Researcher: The target is a bacterial KaiB domain protein: MSNYLLRLYITGNSLNSQRAIANLLKLCREELNNKYQVEIIDVLEEPARAEREKILVTPTLIKQLPPPLQRIIGDLSNRENVICGLDLIDQ

The starting nanobody is: DVQLVESGGGLVQPGGSLRLSCAYSGSGAIFLLIDWYRQAPGKERELVAGIFLFFAEFADSTNYADSVKGRFTISRDSAKNTVYLQMNSLKPEDTAVYYCNAPVLRNSRVYNYWGQGTQVTVSS

This is the structural model for those sequences.
Amino acid sequence: MSNYLLRLYITGNSLNSQRAIANLLKLCREELNNKYQVEIIDVLEEPARAEREKILVTPTLIKQLPPPLQRIIGDLSNRENVICGLDLIDQ
Amino acid sequence: DVQLVESGGGLVQPGGSLRLSCAYSGSGAIFLLIDWYRQAPGKERELVAGIFLFFAEFADSTNYADSVKGRFTISRDSAKNTVYLQMNSLKPEDTAVYYCNAPVLRNSRVYNYWGQGTQVTVSS
């Protein structure tokens, strides 16, 4: 029922950035049935936003909605850890 | 200015083949992947096949719904900015409007775009 709001913070177009984006898109398609909003924020382009959100390392994925706010650090390659760590499955 | 345009649909006999095309375009847009969906009358849209476009490590990675594995093949021609869905061994159950869909990165946001659809009818 709930729409997801997800923000992925990256640094440039590195391999880690590309992996995180690809893994996120696979997750959204397969687990969220295209019922999501995604932003991809490059900290090199928006450093003030990254600082305000206290992004210390990239990639970092923040699930802003639905509450509670949760975050996962890394390239999101372990799908089960991301699903569990962000509580992304909602009935 | 982002566009997805499907073509190649039509009427075909059971056991026949069709190739659908999805031409994609847009200034300043990064097409991350292309999915084919279909929607039969009275049913929800369902994912048929997908292909990753942009990512060096994942480029040309494909996925298929179980119902079409071994019969459908998704591919791309990046020179023509076109993704193809080759549909073989078509069954009446494949009758649907087929849509292409893409998550597109523009201005830090990912937007999903849909084409207008192309009708595939499998009937004798």
């Amino acid at each position: 029922m709930s729409n997801y709001l997800l923000r992925l913070y990256i640094t440039g177009n590195s391999l880690n950035s590309q992996r995180a984006i690809a893994n996120l898109l696979k997750l959204c398609r397969e687990e969220l049935n295209n019922k999501y909003q995604v932003e991809i924020i490059d900290v090199l382009e928006e450093p003030a936003r990254a600082e305000r959100e206290k992004i210390l390392v990239t990639p970092t994925l923040i699930k802003q909605l639905p509450p509670p706010l949760q975050r996962i650090i890394g390239d999101l390659s372990n799908r089960e850890n991301v699903i569990c760590g962000l509580d992304l499955i909602d009935q | 200015d982002v566009q997805l345009v499907e073509s190649g649909g039509g009427l075909v006999q059971p056991g026949g083949s069709l190739r659908l095309s999805c031409a994609y375009s847009g200034s300043g847009a990064i097409f991350l992947l292309i999915d084919w969906y279909r929607q039969a009358p009275g049913k929800e849209r369902e994912l048929v096949a997908g292909i990753f476009l942009f990512f060096a490590e994942f480029a040309d990675s494909t996925n298929y719904a179980d119902s079409v594995k071994g019969r459908f093949t998704i591919s791309r021609d990046s020179a023509k900015n076109t993704v193809y869905l080759q549909m073989n061994s078509l069954k009446p159950e494949d009758t649907a409007v087929y849509y292409c869909n893409a998550p597109v990165l523009r201005n830090s946001r990912v937007y999903n775009y849909w084409g207008q659809g192309t009708q595939v009818t499998v009937s004798s």

Modeller: All structures and binding outcomes here are computed predictions, with nothing measured experimentally.

Researcher: Numbering sequentially along each chain, what does F52M in CDR2 do?

Modeller: It is predicted to be harmless. Phenylalanine rests against the target's helix at Ala22 and Lys26, while methionine keeps only Lys26, so the ring seems dispensable. With no gain, the starting design remains the template, the best so far on which each step builds.

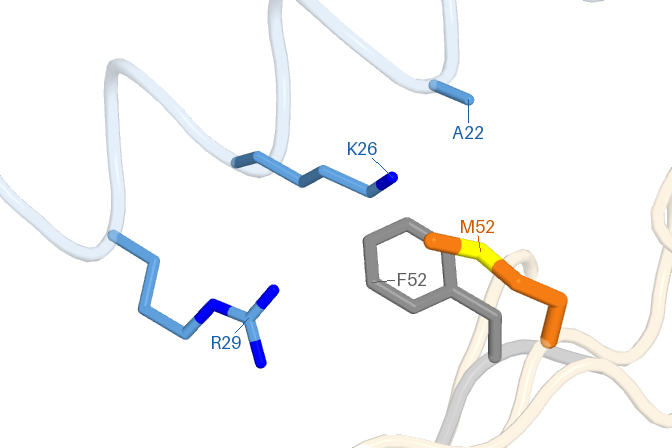
F52M, with the old side chain in gray, the new in orange, and target Ala22, Lys26 and Arg29 in blue. These views use one predicted model apiece and draw its polar contacts as dashes; a bond that most other predictions lack is treated as absent in the text.

Researcher: What about L33V in CDR1 with N101D in CDR3?

Modeller: The modelled interface deteriorates sharply. Binder Leu33 sits against target Leu25, Asn101 has no steady partner, and the variant cannot be placed reliably. Valine may be too short, or the new charge unwelcome.

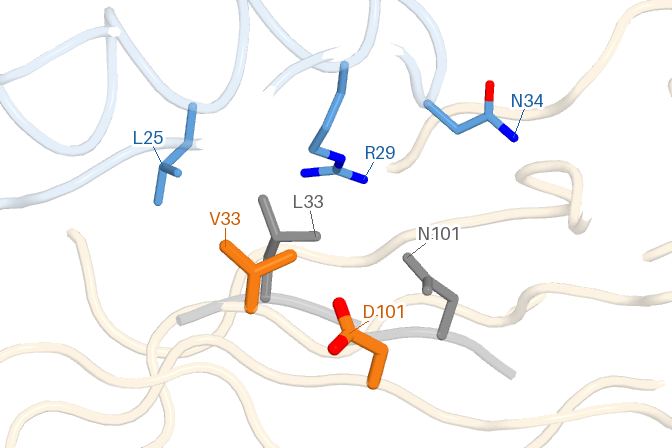
L33V and N101D, with target Leu25, Arg29 and Asn34.

Researcher: And E57D in CDR2 with L105I in CDR3?

Modeller: That pair is predicted to be harmful, leaving the pose uncertain. Binder Glu57 has no stable contact, whereas Leu105 leans on target Ile40. Isoleucine branches nearer the backbone and may fit less well, though either change could be responsible.

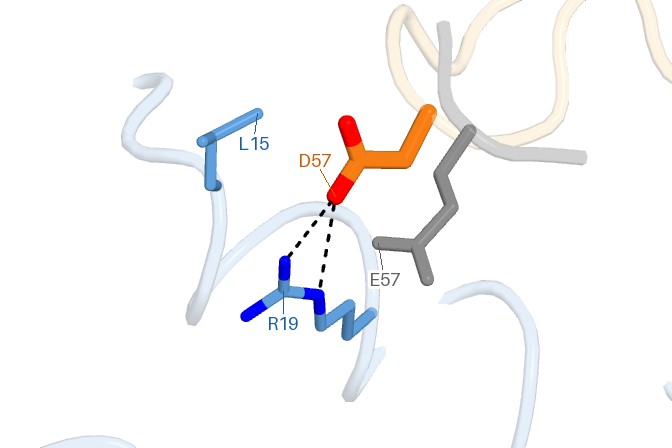
E57D, with target Leu15 and Arg19.

Researcher: Suppose E57D comes with L33H and, in CDR2, F54I?

Modeller: The modelled interface deteriorates, and no dependable pose emerges. Binder Phe54 only grazes target Asn13. Polar histidine may suit target Leu25 less than leucine does, but this step doesn't isolate it.

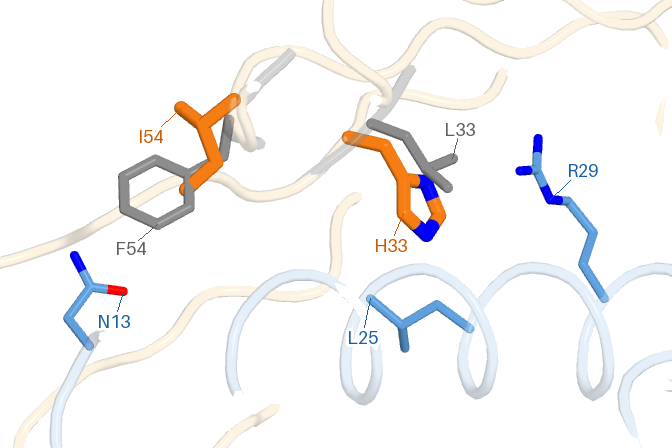
L33H and F54I, with target Asn13, Leu25 and Arg29.

Researcher: How do F54L and F55A fare in CDR2?

Modeller: They are predicted to be helpful and enter the template. Binder Phe55 covers target Gln18, Ile21 and Ala22; alanine retains only Gln18, but the new Leu54 reaches target Ile21. Trimming both rings may let leucine settle onto this hydrophobic part of the helix.

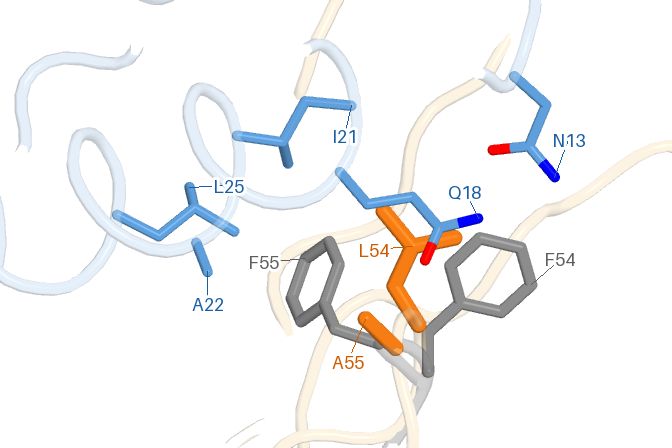
F54L and F55A, with target Asn13, Gln18, Ile21 and Ala22.

Researcher: What does V110F do in CDR3?

Modeller: It is predicted to be very harmful. Binder Val110 makes a backbone hydrogen bond with target Val38, and its side chain nestles against that residue and Ile40. Phenylalanine gives no trustworthy pose, perhaps because its bulk holds the backbones apart.

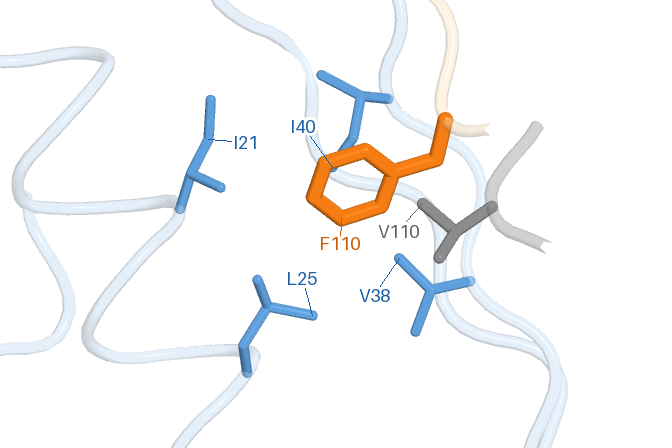
V110F, with target Ile21, Leu25, Val38 and Ile40.

Researcher: And L33M?

Modeller: The modelled interface improves, so this becomes the template. Methionine keeps the contact with target Leu25, and binder Asn112 recovers a hydrogen bond to target Tyr36 seen in the starting design. A long, flexible hydrophobic chain may fit where valine or histidine would not.

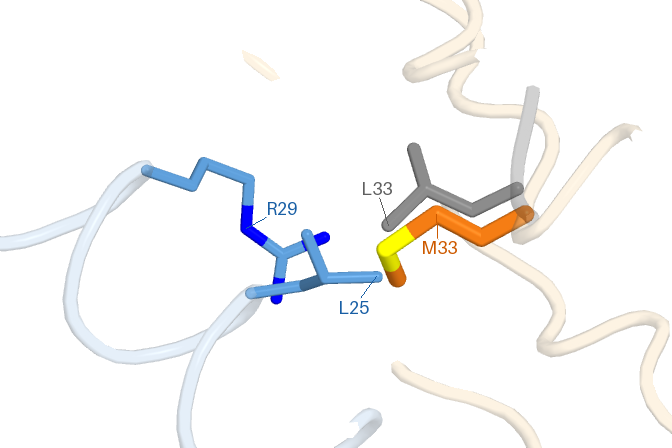
L33M, with target Leu25 and Arg29.

Researcher: What happens with S108R in CDR3?

Modeller: The modelled interface holds level, and serine stays. Both residues bond through their backbone to target Ile40. Arginine replaces serine's hydrogen bond to target Glu46 with packing and a salt bridge, but approaches target Arg49, whose like charge may cancel the benefit.

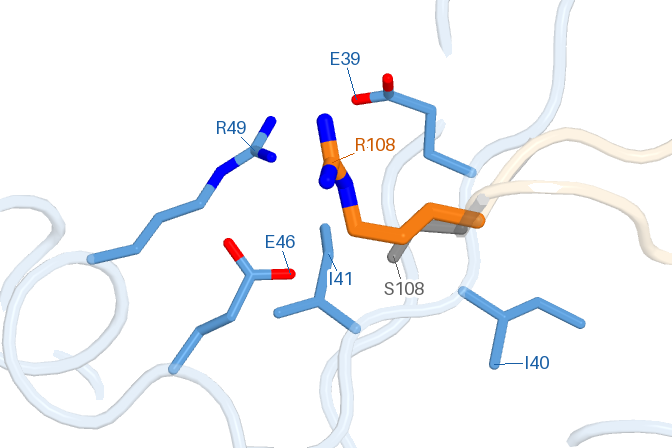
S108R, with target Ile40, Glu46 and Arg49.

Researcher: How about L54K, R109G and V110L together?

Modeller: They are predicted to be severely harmful, with no reliable placement. In the template, Leu54 meets target Gln18 and Ile21, while CDR3's Arg109 and Val110 lie along the target strand from Val38 to Ile40. Charge on a hydrophobic patch, a floppy glycine or a crowded leucine could each contribute.

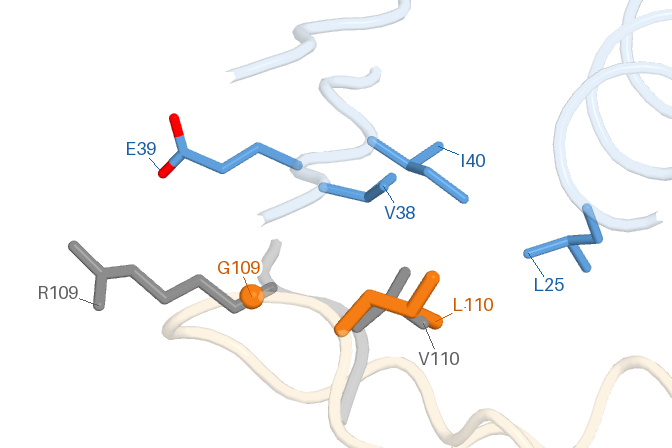
R109G and V110L overlaid on the template's pose, with target Val38, Glu39 and Ile40.

Researcher: And S108M, R109K and N112Y, all in CDR3?

Modeller: The modelled interface deteriorates greatly. The original side chains meet target Glu46, Glu39 and Tyr36 respectively; where their replacements sit is unclear. Swapping two small polar residues for bulky ones may crowd the loop.

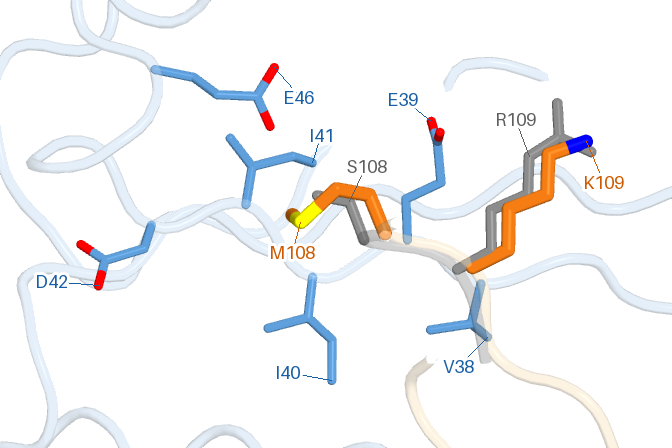
S108M and R109K overlaid on the template's pose, with target Glu39, Ile40 and Glu46.

Researcher: What about N112D alone?

Modeller: It is predicted to be very harmful. Binder Asn112 hydrogen-bonds to target Tyr36, and aspartate leaves the complex poorly defined. The two side chains are similar in size, which points to the negative charge as a likely cause.

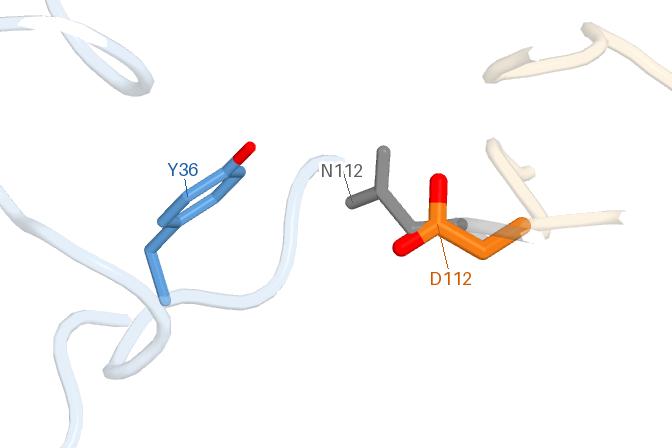
N112D, with target Tyr36.

Researcher: What comes of L32G and D35N in CDR1, plus L54P?

Modeller: The modelled interface deteriorates badly, losing any clear pose. Binder Leu32 covers target Ile21 and Leu25, Leu54 meets target Gln18 and Ile21, and Asp35 forms a salt bridge with target Arg29. The changes remove hydrophobic bulk and a complementary charge, and proline may distort CDR2, but their effects can't be separated.

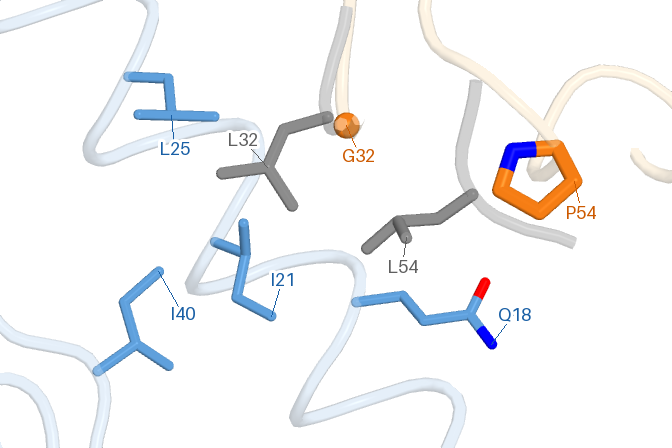
L32G and L54P overlaid on the template's pose, with target Gln18, Ile21 and Leu25.

Researcher: How does V110F fare now that the template carries Met33?

Modeller: Again it is predicted to be very harmful, with no settled pose. The space valine fills beside target Val38 and Ile40 still appears too tight for a ring.

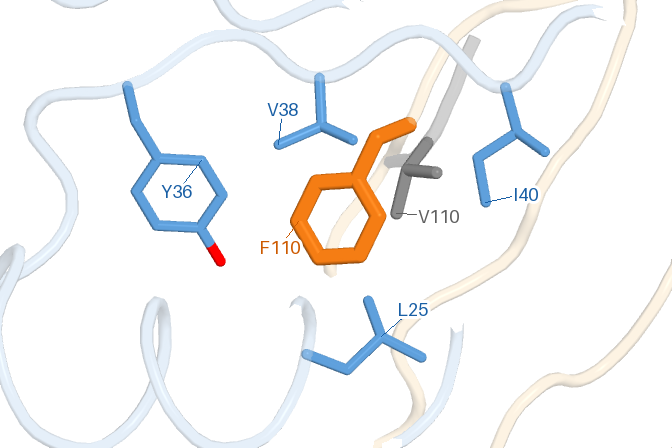
V110F overlaid on the template's pose, with target Leu25, Tyr36, Val38 and Ile40.

Researcher: And F58Y in CDR2?

Modeller: That is predicted to be harmless, and the template is unchanged. Either ring lies against target Ala22, so the hydroxyl seems to add little.

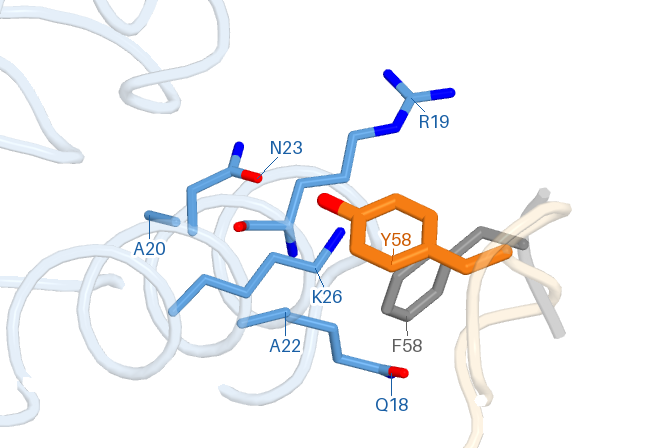
F58Y, with target Arg19, Ala22 and Asn23.

Researcher: What about I30R in CDR1, with A55L and N112Q?

Modeller: The modelled interface improves greatly, and all three join the template. Binder position 30 has no steady contact before or after. Leu55 brushes target Gln18 and Ala22, where alanine brushes Asn13 and Gln18. Gln112 gives up the bond to target Tyr36 and just reaches target Asn34, so that bond appears inessential. Elsewhere, binder Phe52 gains target Lys26, while binder Leu32 and Leu54 lose target Ile21 and Gln18 respectively. These contacts don't explain so large a gain.

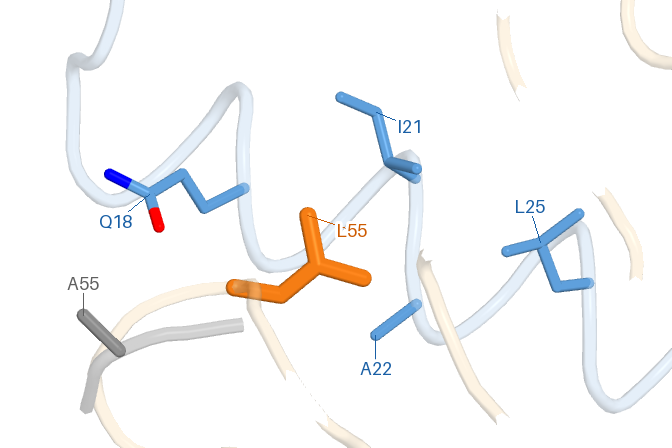
A55L, with the old binder overlaid on the new pose beside target Gln18, Ile21 and Ala22.

Researcher: How do D35V, L105V and R109G fare?

Modeller: Together they are predicted to be highly harmful, and the binder's position becomes doubtful. Its Asp35 and Arg109 form salt bridges with target Arg29 and Glu39, which valine and glycine cannot make. The shorter Val105 may also miss target Ile40. Any of these losses could matter.

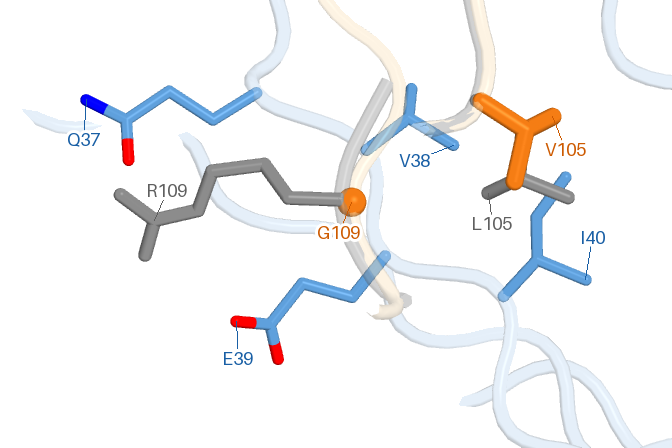
R109G and L105V overlaid on the template's pose, with target Glu39 and Ile40.

Researcher: And F52I, A56D and E57Q in CDR2?

Modeller: The modelled interface is about as good as before, so the template stands. Isoleucine preserves the packing against target Ala22 and Lys26. Binder positions 56 and 57 lose only glancing contacts with target Gln18 and Leu15, which probably contribute little.

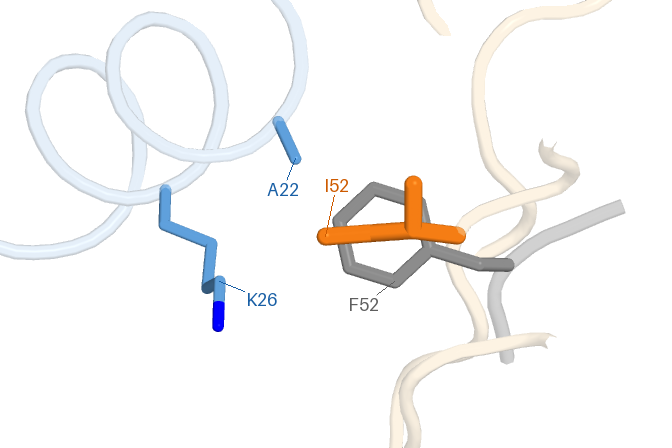
F52I, with target Ala22 and Lys26.

Researcher: Which design comes out best overall?

Modeller: The one carrying I30R, L33M, F54L, F55L and N112Q relative to the start. Its interface is confidently modelled and predicted to be far better: DVQLVESGGGLVQPGGSLRLSCAYSGSGARFLMIDWYRQAPGKERELVAGIFLLLAEFADSTNYADSVKGRFTISRDSAKNTVYLQMNSLKPEDTAVYYCNAPVLRNSRVYQYWGQGTQVTVSS

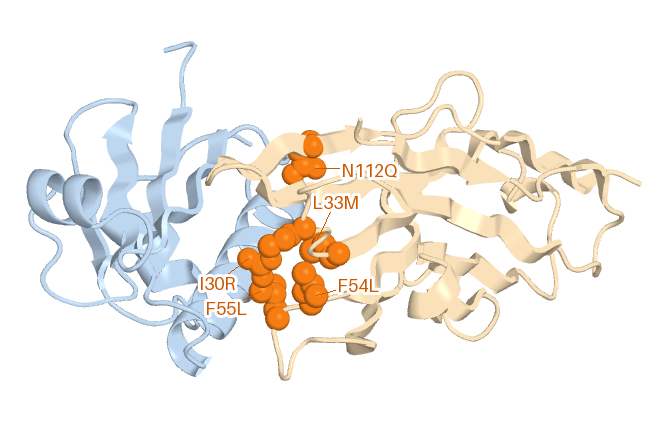
The whole final complex, with the target in pale blue, the binder in pale orange and side chains that differ from the start as orange spheres.

Researcher: What does this target want from a binder?

Modeller: The predictions favor hydrophobic cover for its helix. Binder Leu32, Met33 and Pro103 gather around target Leu25, with methionine preferred to leucine at 33. Binder Phe52 and Phe58 cover target Ala22, and tolerate methionine or isoleucine at 52 and tyrosine at 58. Leucines at binder 54 and 55, like Arg30 and Gln112, belong to the best design, though none is assessed alone. Target Arg29 takes a salt bridge from binder Asp35 and a hydrogen bond from framework Asn63.

Along the target strand, they favor backbone pairing through binder Ser108 and a compact Val110, with Leu105 against target Ile40 and a positive Arg109 facing target Glu39. They argue most directly against phenylalanine at 110 and aspartate at 112, and, less specifically, against combinations that strip away the salt bridges or hydrophobic cover.